User: The target is a PTS EIIB type-4 domain-containing protein from Pediococcus, possibly just one domain of it, and the binder is a 72-residue minibinder.

Target sequence: MSEQQKKIVFRVDNRLVHGQIAVNWKQAYQFSAIIVPDNQLAQDKLNQTLMKMAIRAADLKGYFVSVEEAPDVIRKLSVVHQGLLADNRSKDSVFVVCRTPAVVRKIVEGGVKADSVTLWNMFKQPKKEKIFGVVYMDESDIEDVRAIEKTGVSVAIQETPYSKKITVPQKI

Starting binder: SLEDFSSPEKILRRIRREIRGLSRAEAEKEAIRLLRRYRKVQAKGSLTPAERFARWEKLAQPIVDIFNQKDQ

The predicted pose of the binder on its target:
Amino acid sequence: MSEQQKKIVFRVDNRLVHGQIAVNWKQAYQFSAIIVPDNQLAQDKLNQTLMKMAIRAADLKGYFVSVEEAPDVIRKLSVVHQGLLADNRSKDSVFVVCRTPAVVRKIVEGGVKADSVTLWNMFKQPKKEKIFGVVYMDESDIEDVRAIEKTGVSVAIQETPYSKKITVPQKI
Amino acid sequence: SLEDFSSPEKILRRIRREIRGLSRAEAEKEAIRLLRRYRKVQAKGSLTPAERFARWEKLAQPIVDIFNQKDQ
Repeated sequence: MSEQQKKIVFRVDNRLVHGQIAVNWKQAYQFSAIIVPDNQLAQDKLNQTLMKMAIRAADLKGYFVSVEEAPDVIRKLSVVHQGLLADNRSKDSVFVVCRTPAVVRKIVEGGVKADSVTLWNMFKQPKKEKIFGVVYMDESDIEDVRAIEKTGVSVAIQETPYSKKITVPQKI
Repeated sequence: SLEDFSSPEKILRRIRREIRGLSRAEAEKEAIRLLRRYRKVQAKGSLTPAERFARWEKLAQPIVDIFNQKDQ
């Protein structure tokens, strides 16, 4: 029998982990772990400690890893334990928070099979155009989303777990 | 004293005081030590997970600002 696996849910957010994720998305997706693959944050001990303590205060466990380490960590954390999980069998997800679509792309092209990818808080910068709400994208972002979708998962703009999903355009 | 760990404002004041004159690396170690103690004190309260997260979230930018100023 093949190994059972938790759902792997990706979210792109330039703020990484903030209150909406720790409370609202946790309620909706029933996760107990957040994985934050971000090379800059992985090397920033002070900011990592601050975010880790905030996450822990919300009864979550945070995993702060490099983008290169992420596929192995995600796979390890997505394994459902046999036997005992028959009683604790939940619809738990592994929640992966990425700063940009490029990070999601690298991880899914590295073999991680995403069940969901949502975008929010992609802030205004030179050459980026407003797509919807607080999601600004340039051609590189669009190309990264297309590459992610080629692996077999839809990418949607979605502010909250209960908000309407907005399709990412094929071209700017 | 434990009073320094009772609120975000007080722990920020304590951090500013304790890191004065330290190198960046030493200041980071001291700030992390103090924040771990703050976590332990805050864990004894009756706040909800959302309230606890919000208190921690309030510390993030001020601490970044303290260390940006120190680098000047």

Where does the binder sit?

Model: Its third and fourth helices lie against the target's helical stretch from Lys45 to Ala58 and the neighboring segment around His18. All structures and binding effects here are computed estimates, untested by experiment.

User: The template is the best design so far, initially the starting binder. For the first round, compare it with a variant carrying isoleucine in place of Phe53, on helix 4. Which binds more tightly?

Model: The template does, by prediction. The phenyl ring reaches the target's Val17, His18, Gly19, Ala22, Ala54, Ile55 and Ala58, while isoleucine meets only Ala57 and Ala58. In this pose, the smaller side chain seems to leave much of the patch uncovered.

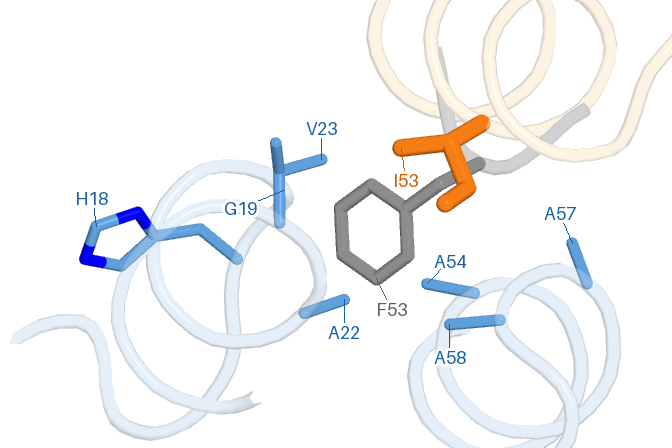
Isoleucine in place of binder Phe53 near target His18, Gly19, Ala57 and Ala58, with the old side chain gray, the new one orange and target residues blue. Only one of the repeated predictions is pictured each time, with dashes for its possible hydrogen bonds; a bond that most other predictions lack is treated as absent in the text.

User: Is binding impaired by valine in place of Ile63, also on helix 4?

Model: No, it's predicted to be preserved. Both side chains touch the target's Leu46 and Leu50, so one carbon fewer apparently still serves this hydrophobic spot. With no gain, Ile63 stays.

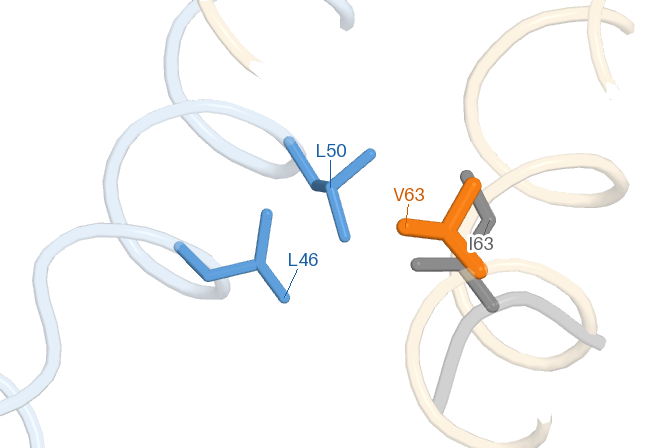
Valine in place of binder Ile63, with target Leu46 and Leu50.

User: Tell me what glutamate in place of Arg39, on helix 3, does to affinity.

Model: It raises the predicted affinity. The binder's arginine lies against the target's Arg56, positive beside positive. Glutamate forms a salt bridge with that residue and also touches target Met53. Turning repulsion into attraction is the likely benefit, and Glu39 joins the template.

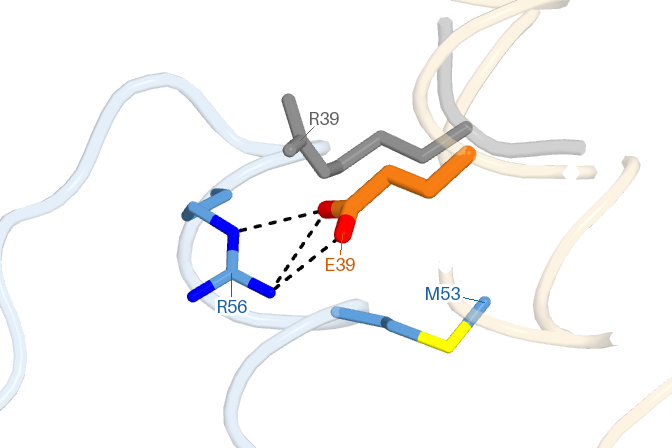
Glutamate in place of binder Arg39, with target Met53 and Arg56.

User: In the model, does leucine in place of Glu28, on helix 3, tighten or loosen the complex?

Model: It loosens the modeled complex. Leucine keeps the contact with target Leu46 and removes a negative charge near target Asp44, which sounds helpful. However, the binder's Ile32 loses its own contact with Leu46, so nearby packing may suffer.

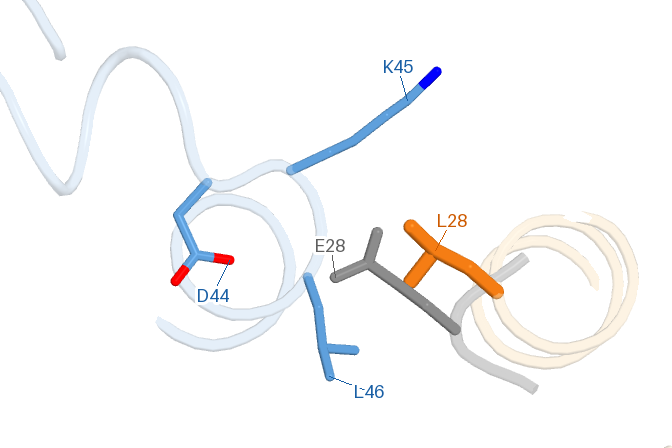
Leucine in place of binder Glu28, with target Asp44, Lys45 and Leu46.

User: Assume aspartate is introduced in place of Glu39. Is binding predicted to drop?

Model: No, it's predicted to stay level. The shorter acid still pairs with target Arg56 and touches Met53, suggesting that charge matters more than length here. The template keeps Glu39.

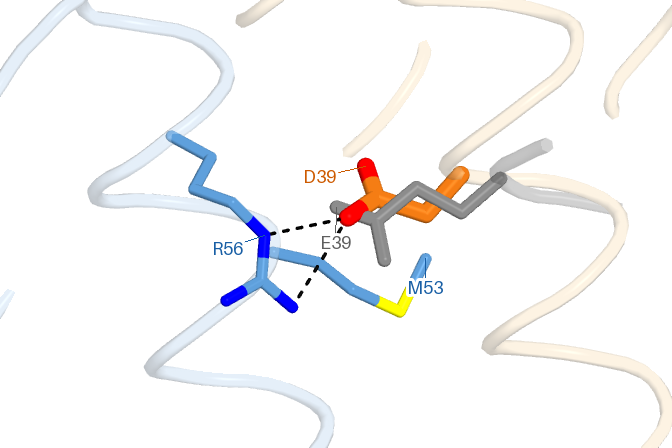
Aspartate in place of binder Glu39, with target Met53 and Arg56.

User: Which binds more tightly, the template or a variant with tyrosine in place of Arg36, on helix 3?

Model: Neither; they look equivalent in the predictions. Arginine only grazes target Thr49, whereas tyrosine rests against Met53. Elsewhere, hydrogen bonds to the target's backbone shift, with one from binder Arg52 appearing and one from binder Trp56 disappearing. The added ring brings no net benefit.

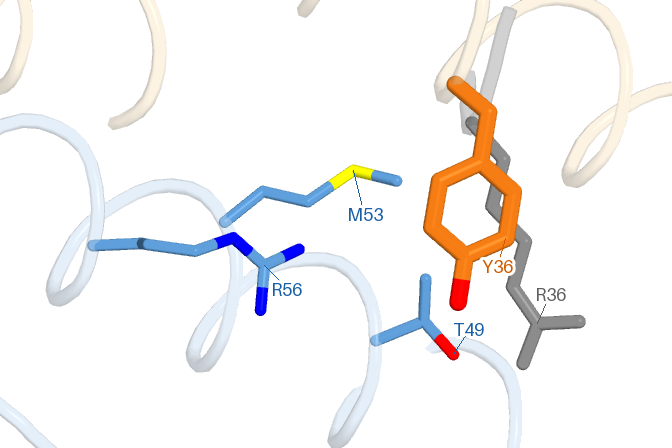
Tyrosine in place of binder Arg36, with target Thr49, Met53 and Arg56.

User: Does isoleucine in place of Leu35, on the same helix, impair binding?

Model: Yes, predicted binding is impaired. Both residues touch target Met53, so the contacts don't explain it. Isoleucine branches next to the backbone, which may fit this helical position less comfortably.

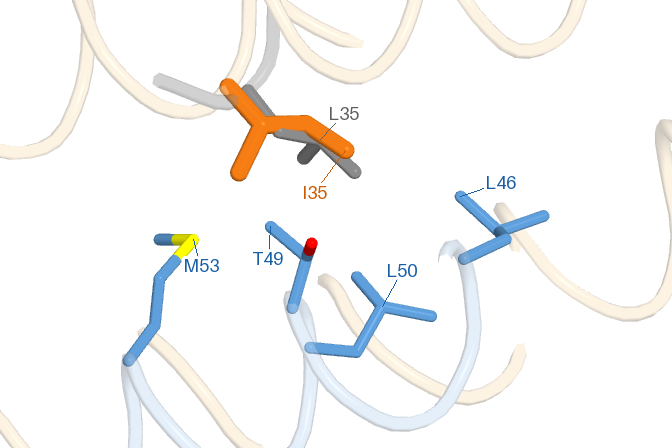
Isoleucine in place of binder Leu35, with target Leu46, Thr49, Leu50 and Met53.

User: What does methionine in place of Leu35 do to affinity?

Model: It leaves the predicted affinity unchanged. The flexible, unbranched chain keeps the contact with target Met53 and also reaches Leu50. That fits the idea that branching near the backbone is the trouble with isoleucine. Leu35 remains.

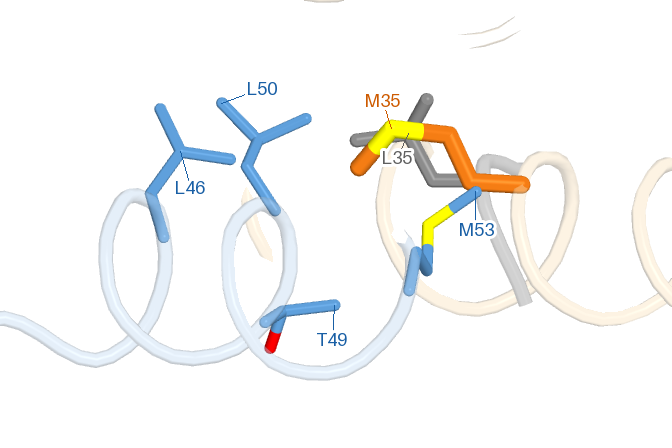
Methionine in place of binder Leu35, with target Leu46, Thr49, Leu50 and Met53.

User: Does serine in place of Arg52, on helix 4, tighten or loosen the complex?

Model: It loosens it in the model. Arginine forms a salt bridge with target Asp59, while the short, neutral serine merely touches Ala57. Losing the charge pair is a plausible cause.

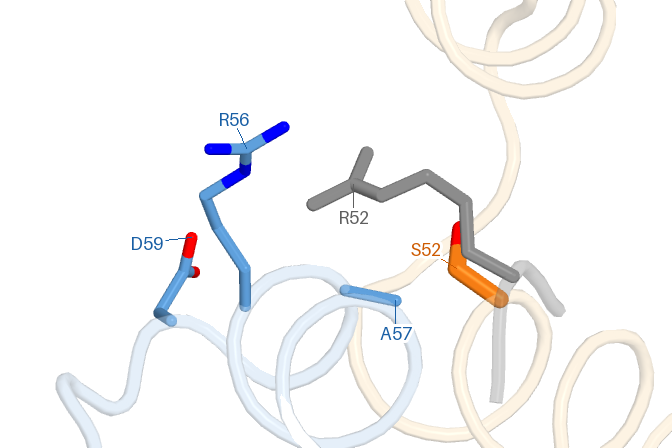
Serine in place of binder Arg52, with target Arg56, Ala57 and Asp59.

User: Suppose the next round puts isoleucine in place of Glu39. Is binding expected to drop?

Model: Yes, it's predicted to drop. Isoleucine still touches target Met53 but cannot form the salt bridge with Arg56, and the binder's Ile32 slips away from target Lys45 and Leu46. Hydrophobic contact seems a poor substitute for the acid.

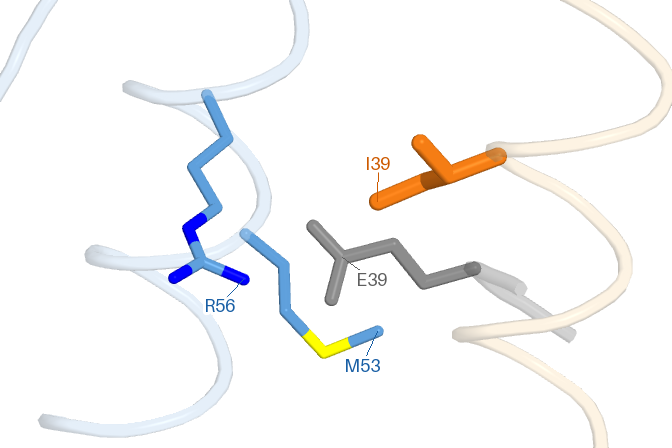
Isoleucine in place of binder Glu39, with target Met53 and Arg56.

User: Compare glutamine in place of Glu28 with the template. Which binds more tightly?

Model: Neither is predicted to have the edge, so Glu28 stays. Glutamine keeps the contact with target Leu46 and removes the like charge near Asp44. Since neither glutamine nor leucine helps, that repulsion probably costs little, and a polar side chain may simply suit the position.

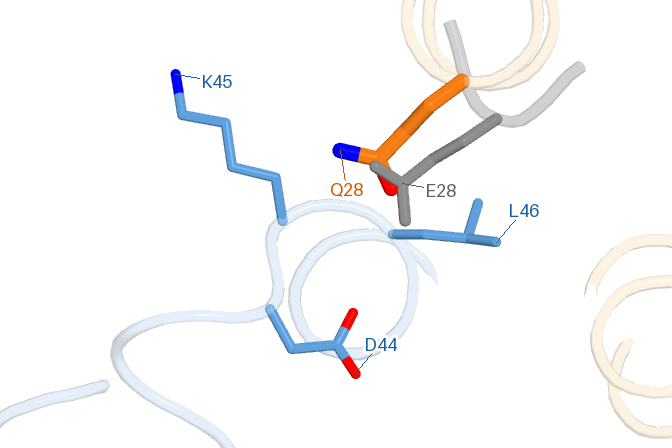
Glutamine in place of binder Glu28, with target Asp44, Lys45 and Leu46.

User: Is binding impaired by threonine in place of Glu57, on helix 4?

Model: Yes, the prediction is weaker binding. In this template the glutamate only brushes target Gly19, and threonine makes no lasting contact, so the contacts say little. Glutamate does form a salt bridge with target Arg15 in the starting model, an option threonine lacks, and it generally favors helices more.

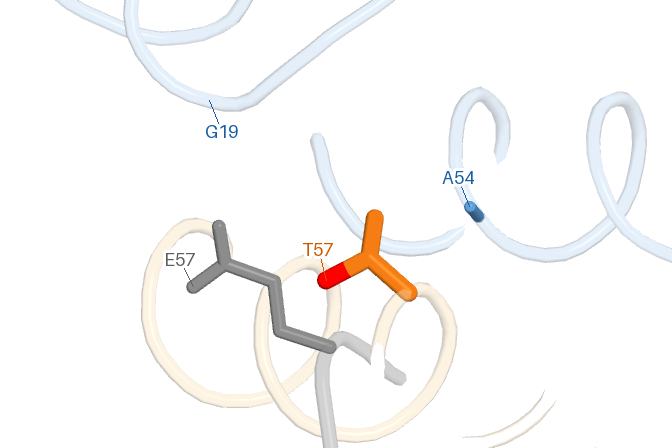
Threonine in place of binder Glu57, with target Gly19 and Ala54.

User: Tell me what glutamate in place of Phe53 does to affinity.

Model: It leaves it about the same in the model. The ring now touches target His18, Gly19, Ala22, Ala54 and Ala57, and glutamate retains only Gly19. The binder's Trp56 gains contact with His18, perhaps compensating, though binder Arg52 loses its salt bridge. Phe53 stays, but broad coverage by its ring looks dispensable in this template.

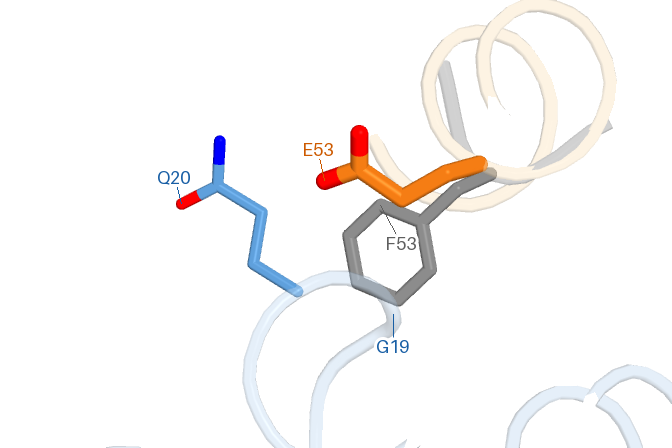
Glutamate in place of binder Phe53, with target Gly19 and Gln20 and the old binder laid onto the new pose.

User: In the model, does alanine in place of Leu59, on helix 4, tighten or loosen the complex?

Model: It loosens the modeled complex greatly. Leucine hardly reaches target Met53, and alanine has no persistent target contact. The binder's Ile63 also loses touch with target Leu50, so Leu59 may act indirectly, supporting the packing that positions its neighbors.

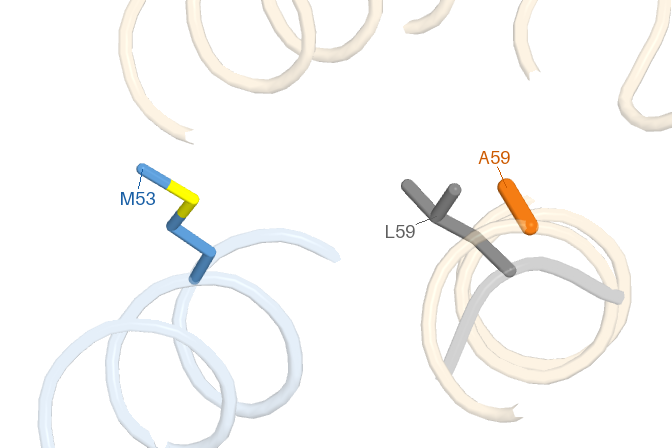
Alanine in place of binder Leu59, with target Met53.

User: Assume isoleucine is introduced in place of Phe53 again, now alongside Glu39. Is binding predicted to drop?

Model: No, it's predicted to rise, and Ile53 enters the template. Isoleucine gives up the ring's contacts with target His18, Ala22 and Ala54, keeps Gly19 and Ala57, and adds Val23 and Ala58. Binder Trp56 picks up His18, while binder Arg52 loses its salt bridge with target Asp59.

The same mutation is unfavorable in the first round, and the two backgrounds differ only at position 39. Glu39 may shift the pose enough for isoleucine to settle among these small and hydrophobic residues.

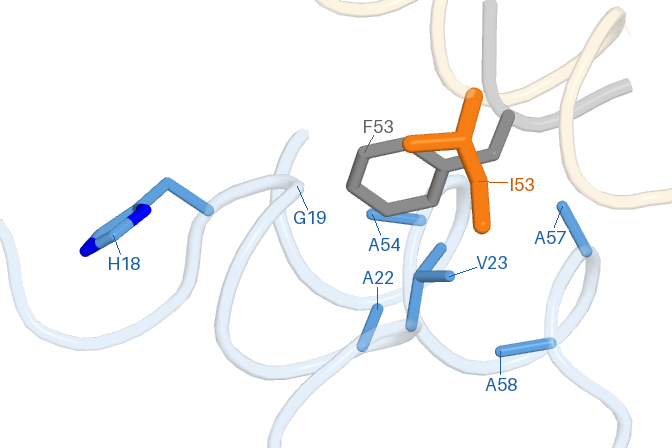
Isoleucine in place of binder Phe53, with target His18, Gly19, Ala22, Val23, Ala54, Ala57 and Ala58.

User: Which binds more tightly, this template or a variant with tryptophan in place of Glu39?

Model: The template, according to the predictions. Tryptophan lies against target Arg56 and Ala57 but gives up the salt bridge and the Met53 contact. Binder Arg52 regains its pairing with target Asp59, while binder Glu57 loses its pairing with target Arg15. As with isoleucine here, bulk apparently cannot replace negative charge.

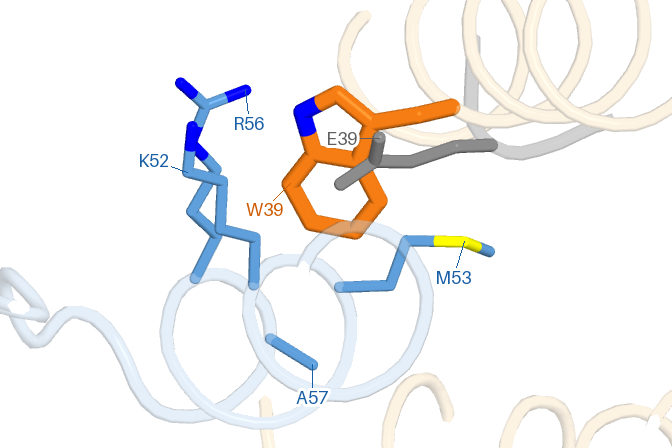
Tryptophan in place of binder Glu39, with target Lys52, Met53, Arg56 and Ala57.

User: Is binding impaired by leucine in place of Val64, on helix 4?

Model: No, it's expected to be preserved. Valine just skims target Asn47 and Leu50, and the longer leucine makes fuller contact with both. That brings no clear gain, so Val64 stays.

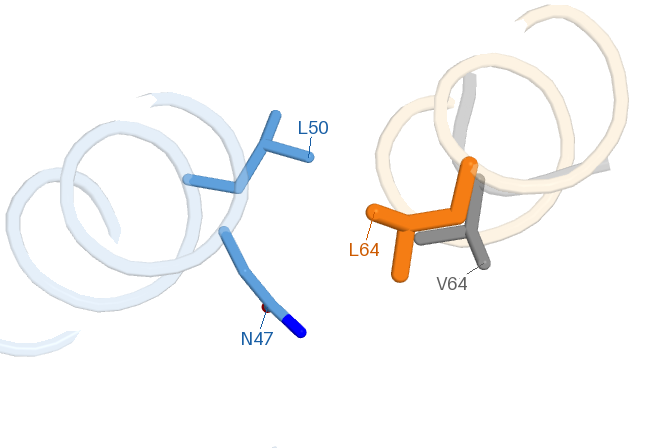
Leucine in place of binder Val64, with target Asn47 and Leu50.

User: Which design is best overall, and what does this target want from a binder?

Model: The best carries glutamate in place of Arg39 and isoleucine in place of Phe53. It is predicted to bind far better than the starting design, with a confidently modeled interface.

Final binder: SLEDFSSPEKILRRIRREIRGLSRAEAEKEAIRLLRRYEKVQAKGSLTPAERIARWEKLAQPIVDIFNQKDQ

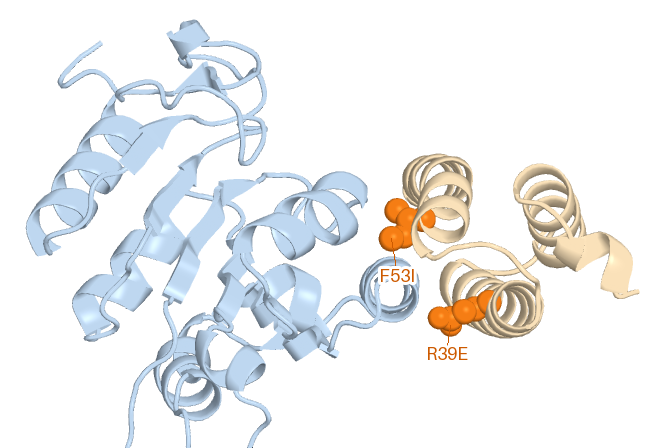
The whole final complex, with the target pale blue, the binder pale orange and the side chains that differ from the start as orange spheres.

The predictions favor a hydrophobic face over the target's Leu46, Leu50 and Met53, supplied by binder Ile32, Leu35, Tyr38, Trp56, Ile63 and Phe67. Of these, only positions 35 and 63 are varied: leucine or methionine suits the first, and isoleucine or valine the second. Binder Leu59 appears to provide important support despite little direct contact.

Around that face, the models favor an acid at binder position 39, opposite target Arg56. With glutamate there, isoleucine is preferred at 53, against target Gly19, Val23, Ala57 and Ala58. They also favor keeping binder Glu57, which pairs with target Arg15, and a polar residue at 28. Binder Arg52 fares better than serine, although its salt bridge is absent from the final model.

The predictions argue against arginine or bulky hydrophobic residues at binder position 39, leucine at 28, isoleucine at 35, threonine at 57 and, above all, alanine at 59.